# Minibinder variants against a bacterial aldolase

The target is a bacterial 4-hydroxy-4-methyl-2-oxoglutarate aldolase.

Target sequence: MSFSTPDLSDENPEARALSPILKNLGGKKVFWGKIETLQCPDDNSFVKELFNSEGEGKVLVVDAKGISSVALLGDMIAEAGVKNNWSGIVINGYVRDIDILSKLNIGVQALGTMPVRSEKRNQGQVGIDVSFGGLTFSSGDYVYADNNGLLLSKKELILS

Starting binder sequence: MLEEKVRELVDELWASGGFANSVDPFKLVVQHRLKKLGISFTEEEVEALVRERLEELLAEARR

Predicted starting complex, target first:
Amino acid sequence: MSFSTPDLSDENPEARALSPILKNLGGKKVFWGKIETLQCPDDNSFVKELFNSEGEGKVLVVDAKGISSVALLGDMIAEAGVKNNWSGIVINGYVRDIDILSKLNIGVQALGTMPVRSEKRNQGQVGIDVSFGGLTFSSGDYVYADNNGLLLSKKELILS
Amino acid sequence: MLEEKVRELVDELWASGGFANSVDPFKLVVQHRLKKLGISFTEEEVEALVRERLEELLAEARR
């Protein structure tokens, strides 16, 4: 079961495309799901907590405000996301351990890579609207992603 | 008891100030923490208890 974002875009004019600022870095190149949102500029505590929670096929959308000083995702947290049935993660920010992430069965879109680990200070806001790349993401929206980019929809799209 | 623990967890997350006032983000984290504590639950039980406690907290916040 797969889709392409060009086909979805053609068939669903209400779906909105993210500006092409993210790279598709995970081992699962085509991914989608209902989203949960998180804002956490330089602290990945809630990325870890949420990916260790049952994901039920969701995509985590993280607004790190584009901060490039630390990575919000590494191999261990991504592996937890796989184990807990997360479909993927979309980060306005940076990741590390790319040689491992690219082989894991989870979607990862991010601005790029940064080798430095973030601190864990239990900071972040879960479930709030986050805005980047010309879109506002709300908890419960749906995203569809592949090598072409990412589409945001307020409703689940029909996949064929 | 499940009910008491869910209310405690919701209160902790509410006090942190880091959660939107909606059931899904609370439910996600509460279920994970219950699992770590070895407390049995169904999704429906946790959702209902989270919703109930959030409604109480929102009402109290309005004074």
């Amino acid at each position: 079961m797969s889709f392409s974002t060009p086909d979805l875009s053609d068939e669903n004019p209400e779906a909105r495309a993210l500006s092409p600022i993210l790279k598709n870095l995970g081992g699962k190149k085509v991914f989608w799901g209902k989203i949960e949102t998180l804002q956490c500029p330089d602290d990945n505590s809630f990325v870890k907590e949420l990916f260790n929670s049952e994901g039920e096929g969701k995509v985590l959308v993280v607004d790190a405000k584009g901060i490039s000083s630390v990575a919000l995702l590494g191999d261990m947290i991504a592996e937890a996301g796989v184990k807990n049935n997360w479909s993927g993660i979309v980060i306005n920010g940076y990741v590390r351990d790319i040689d491992i992430l690219s082989k894991l069965n989870i979607g990862v879109q991010a601005l790029g890579t940064m080798p430095v680990r973030s601190e864990k200070r239990n900071q972040g806001q879960v479930g709030i609207d986050v805005s980047f790349g010309g879109l506002t993401f709300s908890s419960g929206d749906y995203v569809y992603a592949d090598n072409n980019g990412l589409l945001l929809s307020k409703k689940e799209l029909i996949l064929s | 008891m499940l009910e008491e623990k869910v209310r405690e967890l919701v209160d902790e997350l509410w006090a942190s100030g880091g959660f939107a006032n909606s059931v899904d983000p609370f439910k996600l984290v509460v279920q994970h923490r219950l699992k770590k504590l070895g407390i049995s639950f169904t999704e429906e039980e946790v959702e209902a208890l989270v919703r109930e406690r959030l409604e109480e907290l929102l009402a109290e916040a309005r004074r």

All structures and changes in binding described here are computed predictions, not laboratory measurements.

1. Pro25Met, in the binder's second helix, is predicted to be deleterious. Neither the starting binder nor this variant can be placed reliably on the target, so contacts cannot explain the difference. The starting binder remains the parent sequence, on which each variant is built until a better one takes over.

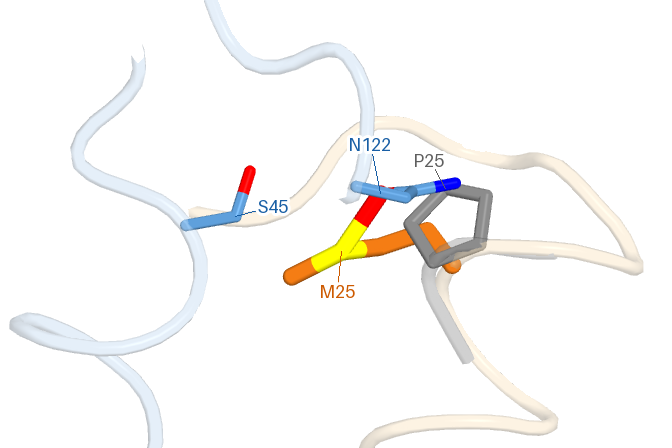
Pro25Met near target Ser45 and Asn122, with the old binder laid onto the new pose, the old side chain in gray, the new one in orange and target residues in blue. The close-ups each come from a single predicted structure, whose polar contacts are dashed; a bond that most other predictions lack is treated as absent in the text.

2. Glu43Arg, in the third helix, is predicted to improve binding. The binder now adopts a well-defined position, with Arg43 lying against target Glu56 and forming a salt bridge to it. The original glutamate would bring a negative charge to this acidic patch, so relief of repulsion may matter as much as the new pairing. Arg43 enters the parent sequence.

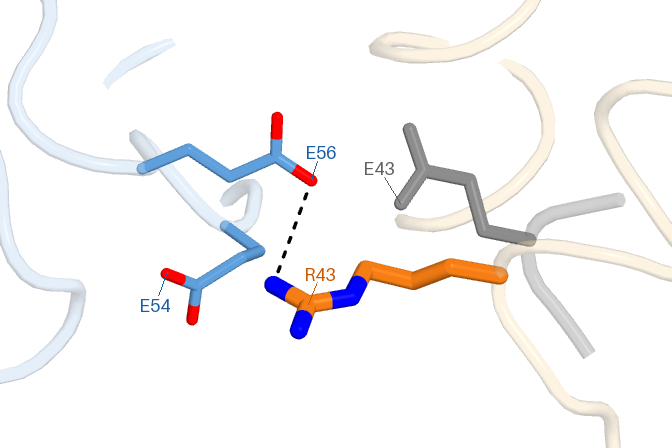
Glu43Arg beside target Glu54 and Glu56.

3. Ala20Thr, in the loop before the second helix, is predicted to be highly damaging. Ala20 makes a backbone-to-backbone hydrogen bond with target Val126 and nestles against target Gly127 and Ile128. With threonine, the binder has no dependable placement. A branched side chain probably needs more room than the closely paired backbones allow, and alanine stays.

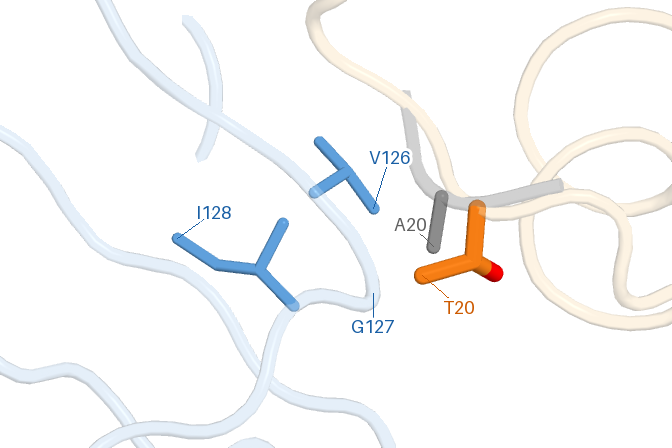
Ala20Thr with target Val126, Gly127 and Ile128.

4. With Arg33Asn, in the second helix, predicted affinity decreases sharply. Arg33 forms a salt bridge with target Glu49, whereas the variant yields no convincing complex. Asparagine is shorter and uncharged, so it presumably offers neither the reach nor the attraction that this glutamate needs. Arg33 is retained.

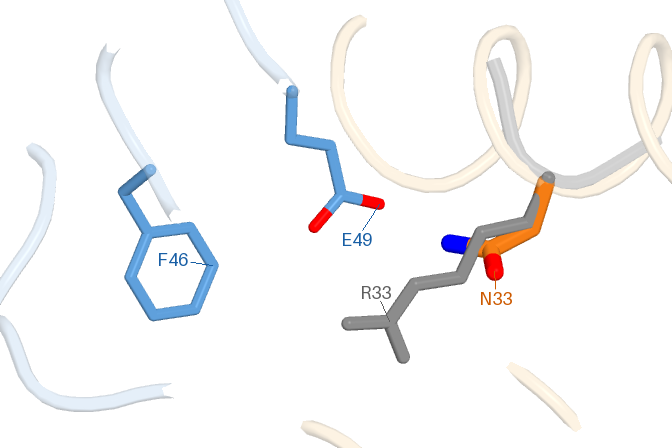
Arg33Asn laid onto the parent's pose, near target Phe46 and Glu49.

5. Gly18Leu + Leu28Phe is predicted to impair binding severely. In the parent, loop residue Gly18 pairs its backbone with that of target Val126. Leu28, in the second helix, rests against target Glu36 and Leu50 and makes a backbone hydrogen bond to target Ser53. The variant's position on the target is uncertain. Added bulk at either site could be responsible, and neither replacement is kept.

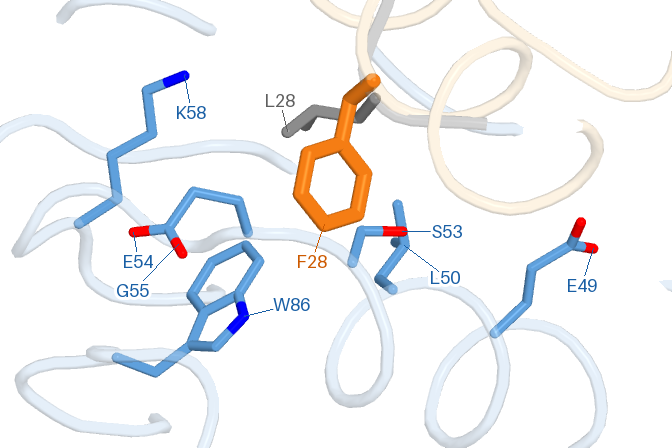
Leu28Phe, with the variant laid onto the parent's pose, among target residues including Leu50, Ser53, Lys58 and Trp86.

6. Ala20Arg is predicted to be strongly deleterious. Alanine's snug fit along target Val126 to Ile128 gives way to a complex with no clear arrangement. Arginine and threonine differ in shape and charge, but both are larger than alanine, which suggests that space is the constraint. The parent sequence is unchanged.

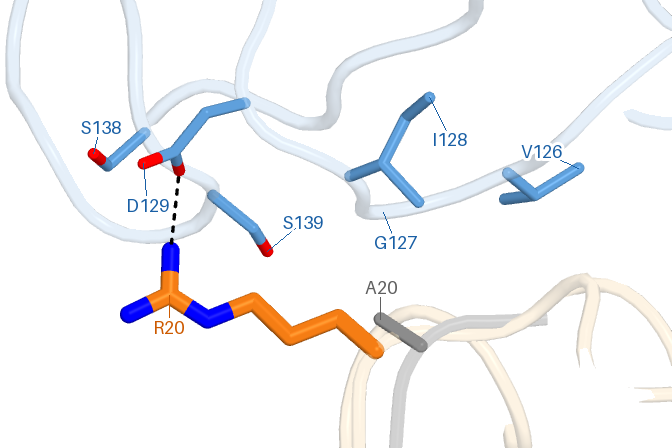
Ala20Arg with target Val126 to Asp129, Ser138 and Ser139.

7. Leu28His causes a large decrease in predicted affinity. Leucine's contacts with target Glu36 and Leu50 have no counterpart to inspect, because the variant cannot be positioned with confidence. A flat, polar ring is probably a poor substitute for an aliphatic side chain next to target Leu50. Leu28 stays.

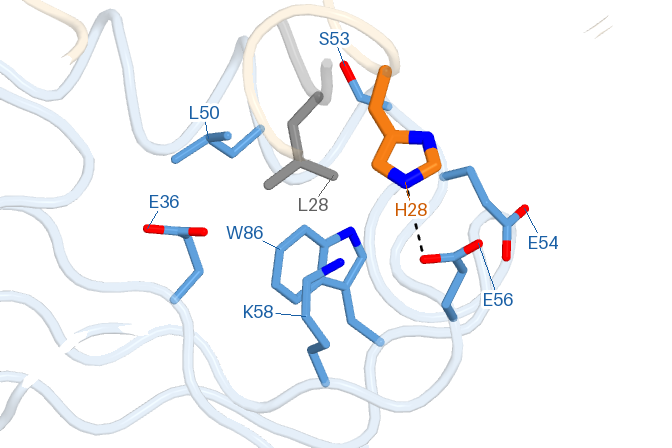
Leu28His among target residues including Glu36, Leu50, Lys58 and Trp86.

8. Phe19Ile, in the loop, is predicted to be very damaging. Phe19 lies against target Phe46 and Val126, while the isoleucine variant finds no settled binding mode. Hydrophobicity alone therefore seems insufficient. Isoleucine branches right beside the backbone and may disturb the loop or fit this surface badly. It is not carried forward.

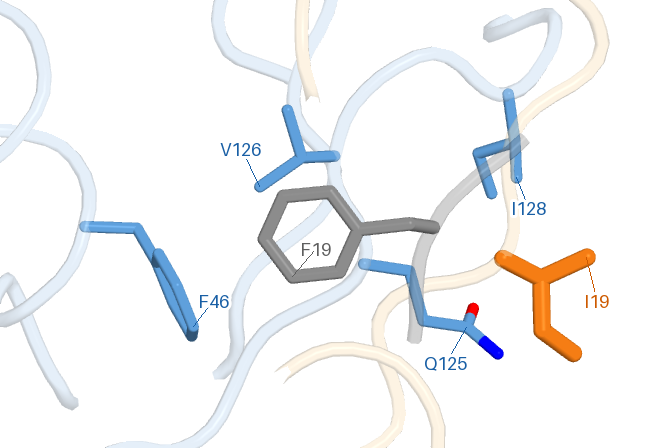
Phe19Ile with target Phe46, Gln125, Val126 and Ile128.

9. Gly18Lys + Asp24Ser is predicted to be highly advantageous. Lys18 preserves glycine's backbone bond to target Val126, lies along target Phe46 and hydrogen-bonds to the backbone of target Asn122. In the second helix, Asp24 only grazes target Glu36 and Lys58, whereas Ser24 hydrogen-bonds to that glutamate. Elsewhere, binder Gly17 gains a backbone hydrogen bond to target Gln125, and binder Leu28 reaches target Trp86. Lysine supplies a nonpolar stem with a donor at its tip, and serine removes a negative charge near an acid, so either could contribute. Both join the parent sequence.

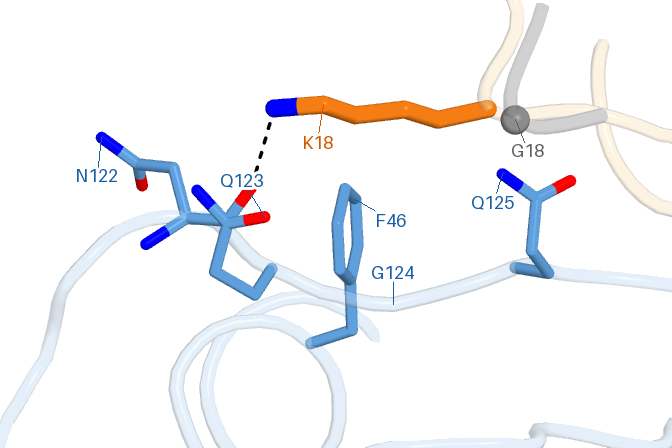
Gly18Lys with target Phe46 and Asn122 to Gln125.

10. Arg43Ser is predicted to be roughly neutral. In the current parent, Arg43 leans on target Glu54 and Glu56. Serine instead hydrogen-bonds to Glu56, while binder His32 loses its bond to the backbone of target Asn52. A positive charge appears dispensable here, consistent with the earlier gain coming partly from removing glutamate. With no clear advantage to serine, Arg43 remains.

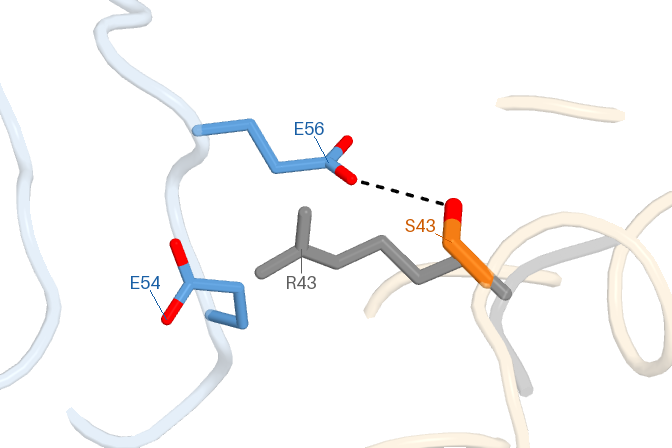
Arg43Ser beside target Glu54 and Glu56.

11. His32Gln, in the second helix, is predicted to impair binding. His32 sits against target Glu49, Asn52 and Ser53 and hydrogen-bonds to the Asn52 backbone. The variant binds in a different orientation, with Gln32 touching target Gln125 and Val126 and bonding to the Val126 backbone. This shift suggests that the histidine ring helps hold the helix in place. His32 is kept.

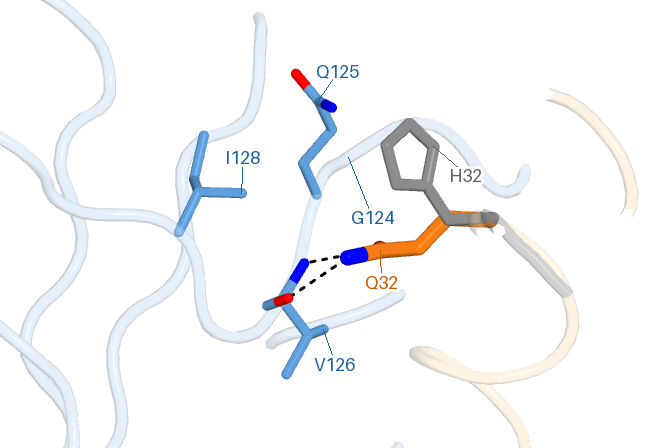
His32Gln near target Gly124, Gln125, Val126 and Ile128, with the old binder laid onto the new pose.

12. With Lys18Gly + Val50Ile, predicted affinity decreases greatly. Glycine keeps the backbone bond to target Val126 but gives up target Phe46 and Asn122. Binder Gly17 loses its bond to target Gln125, and binder His32 switches its hydrogen bond from target Asn52 to Glu49. Binder position 50, in the third helix, makes no consistent target contact with either side chain. Losing lysine is thus the likelier cause, although isoleucine could affect the binder's own fold. Neither replacement is adopted.

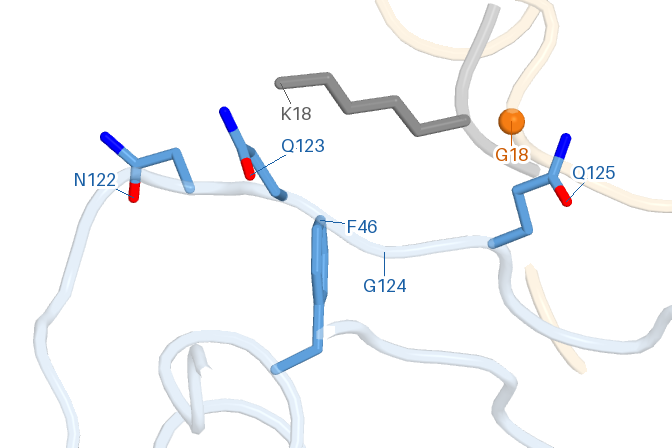
Lys18Gly with target Phe46 and Asn122 to Gln125.

13. Lys18Arg is predicted to be deleterious. Arginine retains the contact with target Phe46 and the backbone bond to target Val126, but it hydrogen-bonds to target Gln123 in place of the Asn122 backbone. Since the charge is the same, lysine's length and compact tip probably suit this site better. Lys18 stays.

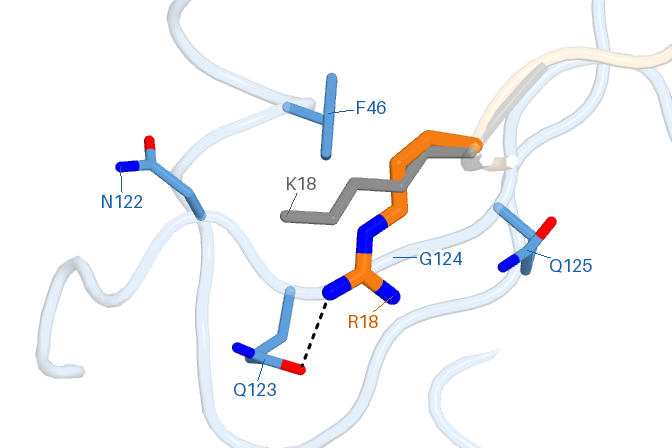
Lys18Arg with target Phe46 and Asn122 to Gln125.

14. For Gly17Thr, in the loop, predicted affinity decreases. Both residues make the same backbone hydrogen bond to target Gln125, so the contacts offer no explanation. Glycine may allow a loop conformation that threonine strains. The parent sequence keeps Gly17.

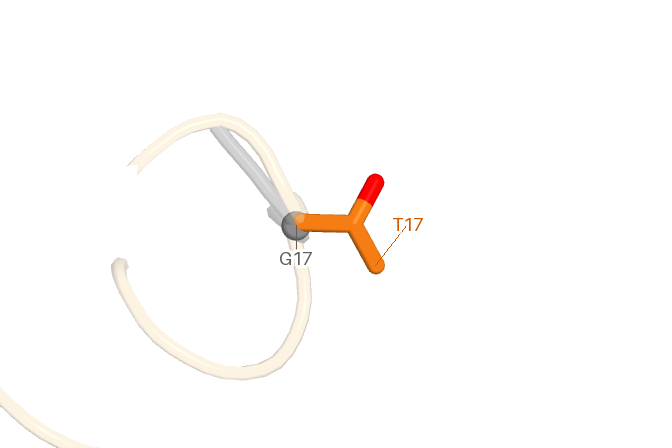
Gly17Thr, with no target residue close enough to be drawn.

15. Phe19Met is predicted to be beneficial. Methionine maintains phenylalanine's contact with target Val126 but not that with target Phe46. Farther away, binder His32 trades its hydrogen bond to the target Asn52 backbone for one to target Glu49, and binder Lys35 gains bonds to that backbone and to target Asn84. Flexible and unbranched, unlike isoleucine, methionine may let the loop and second helix settle more favorably, making the benefit indirect. Met19 enters the parent sequence.

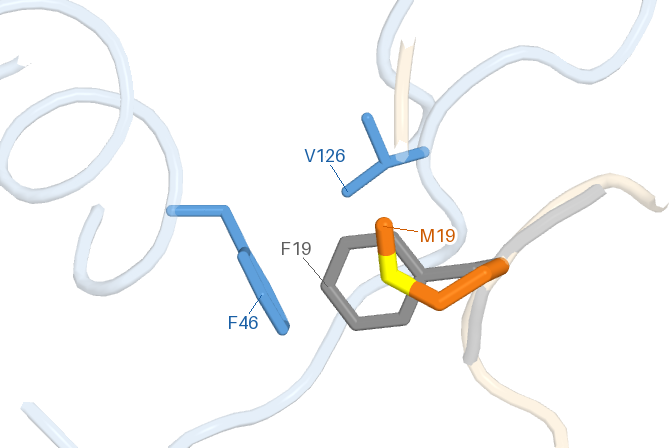
Phe19Met with target Phe46 and Val126.

16. Leu28Tyr is predicted to be severely damaging. Tyrosine still touches target Glu36, Lys58 and Trp86, keeps the backbone bond to target Ser53 and adds a hydrogen bond to Lys58, but it loses target Leu50. Binder Val29 now meets target Glu49, while binder Lys27 comes close to the like-charged target Lys58. Binder Gly17 and Pro25 lose their contacts with target Gln125 and Glu36, respectively. The larger ring appears to shift the interface at a cost that a new hydrogen bond cannot repay. Leu28 is retained.

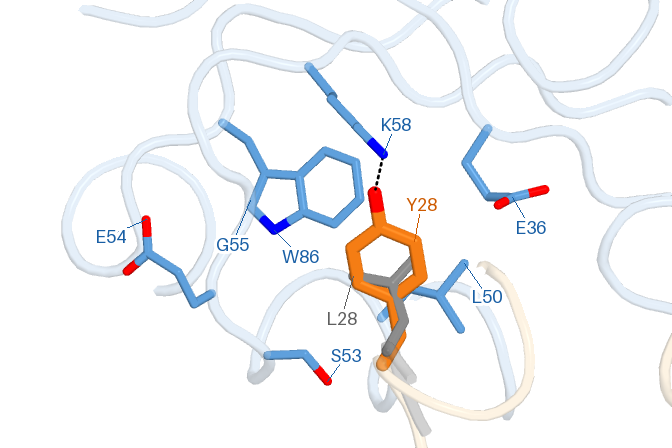
Leu28Tyr among target residues including Glu36, Leu50, Ser53, Lys58 and Trp86.

The best design overall is variant 15, which carries Gly18Lys + Phe19Met + Asp24Ser + Glu43Arg. It is predicted to bind far better than the starting binder, and its interface is modelled with confidence.

Final binder sequence: MLEEKVRELVDELWASGKMANSVSPFKLVVQHRLKKLGISFTREEVEALVRERLEELLAEARR

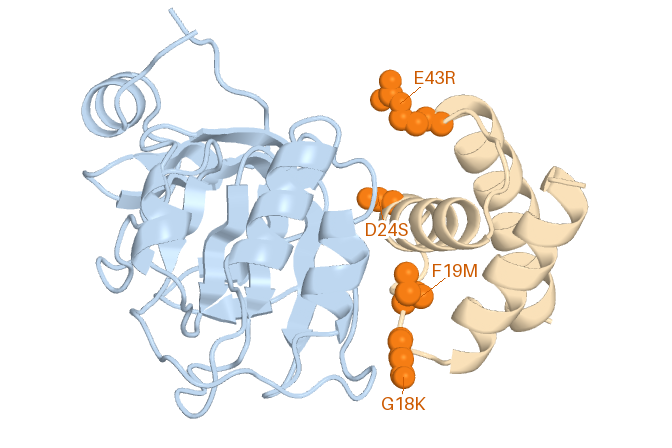
The whole final complex, with the target in pale blue, the binder in pale orange and the side chains that differ from the start as orange spheres.

The predictions favor a binder whose loop pairs with the backbone of target Val126 through positions 18 and 20. That loop does best with glycine at 17, a lysine at 18 that reaches target Phe46 and Asn122, a flexible hydrophobic methionine at 19 and a small alanine at 20.

In the second helix, they favor an aliphatic leucine at 28 against target Leu50 and Trp86, with histidine at 32 and arginine at 33 engaging target Glu49. Binder Ser24 and Pro25 meet target Glu36. Binder Lys27 forms a salt bridge with target Glu56, and binder Lys35 bonds to target Asn52 and Asn84, although neither lysine is tested by replacement. Position 43 accepts arginine or serine beside target Glu54 and Glu56.

The predictions argue against an acidic side chain facing those glutamates, added bulk at 20, branching next to the backbone at 17 or 19, and rings at 28. Even a replacement that preserves charge or adds a hydrogen bond can lower predicted affinity, so shape and reach deserve as much attention as chemical class.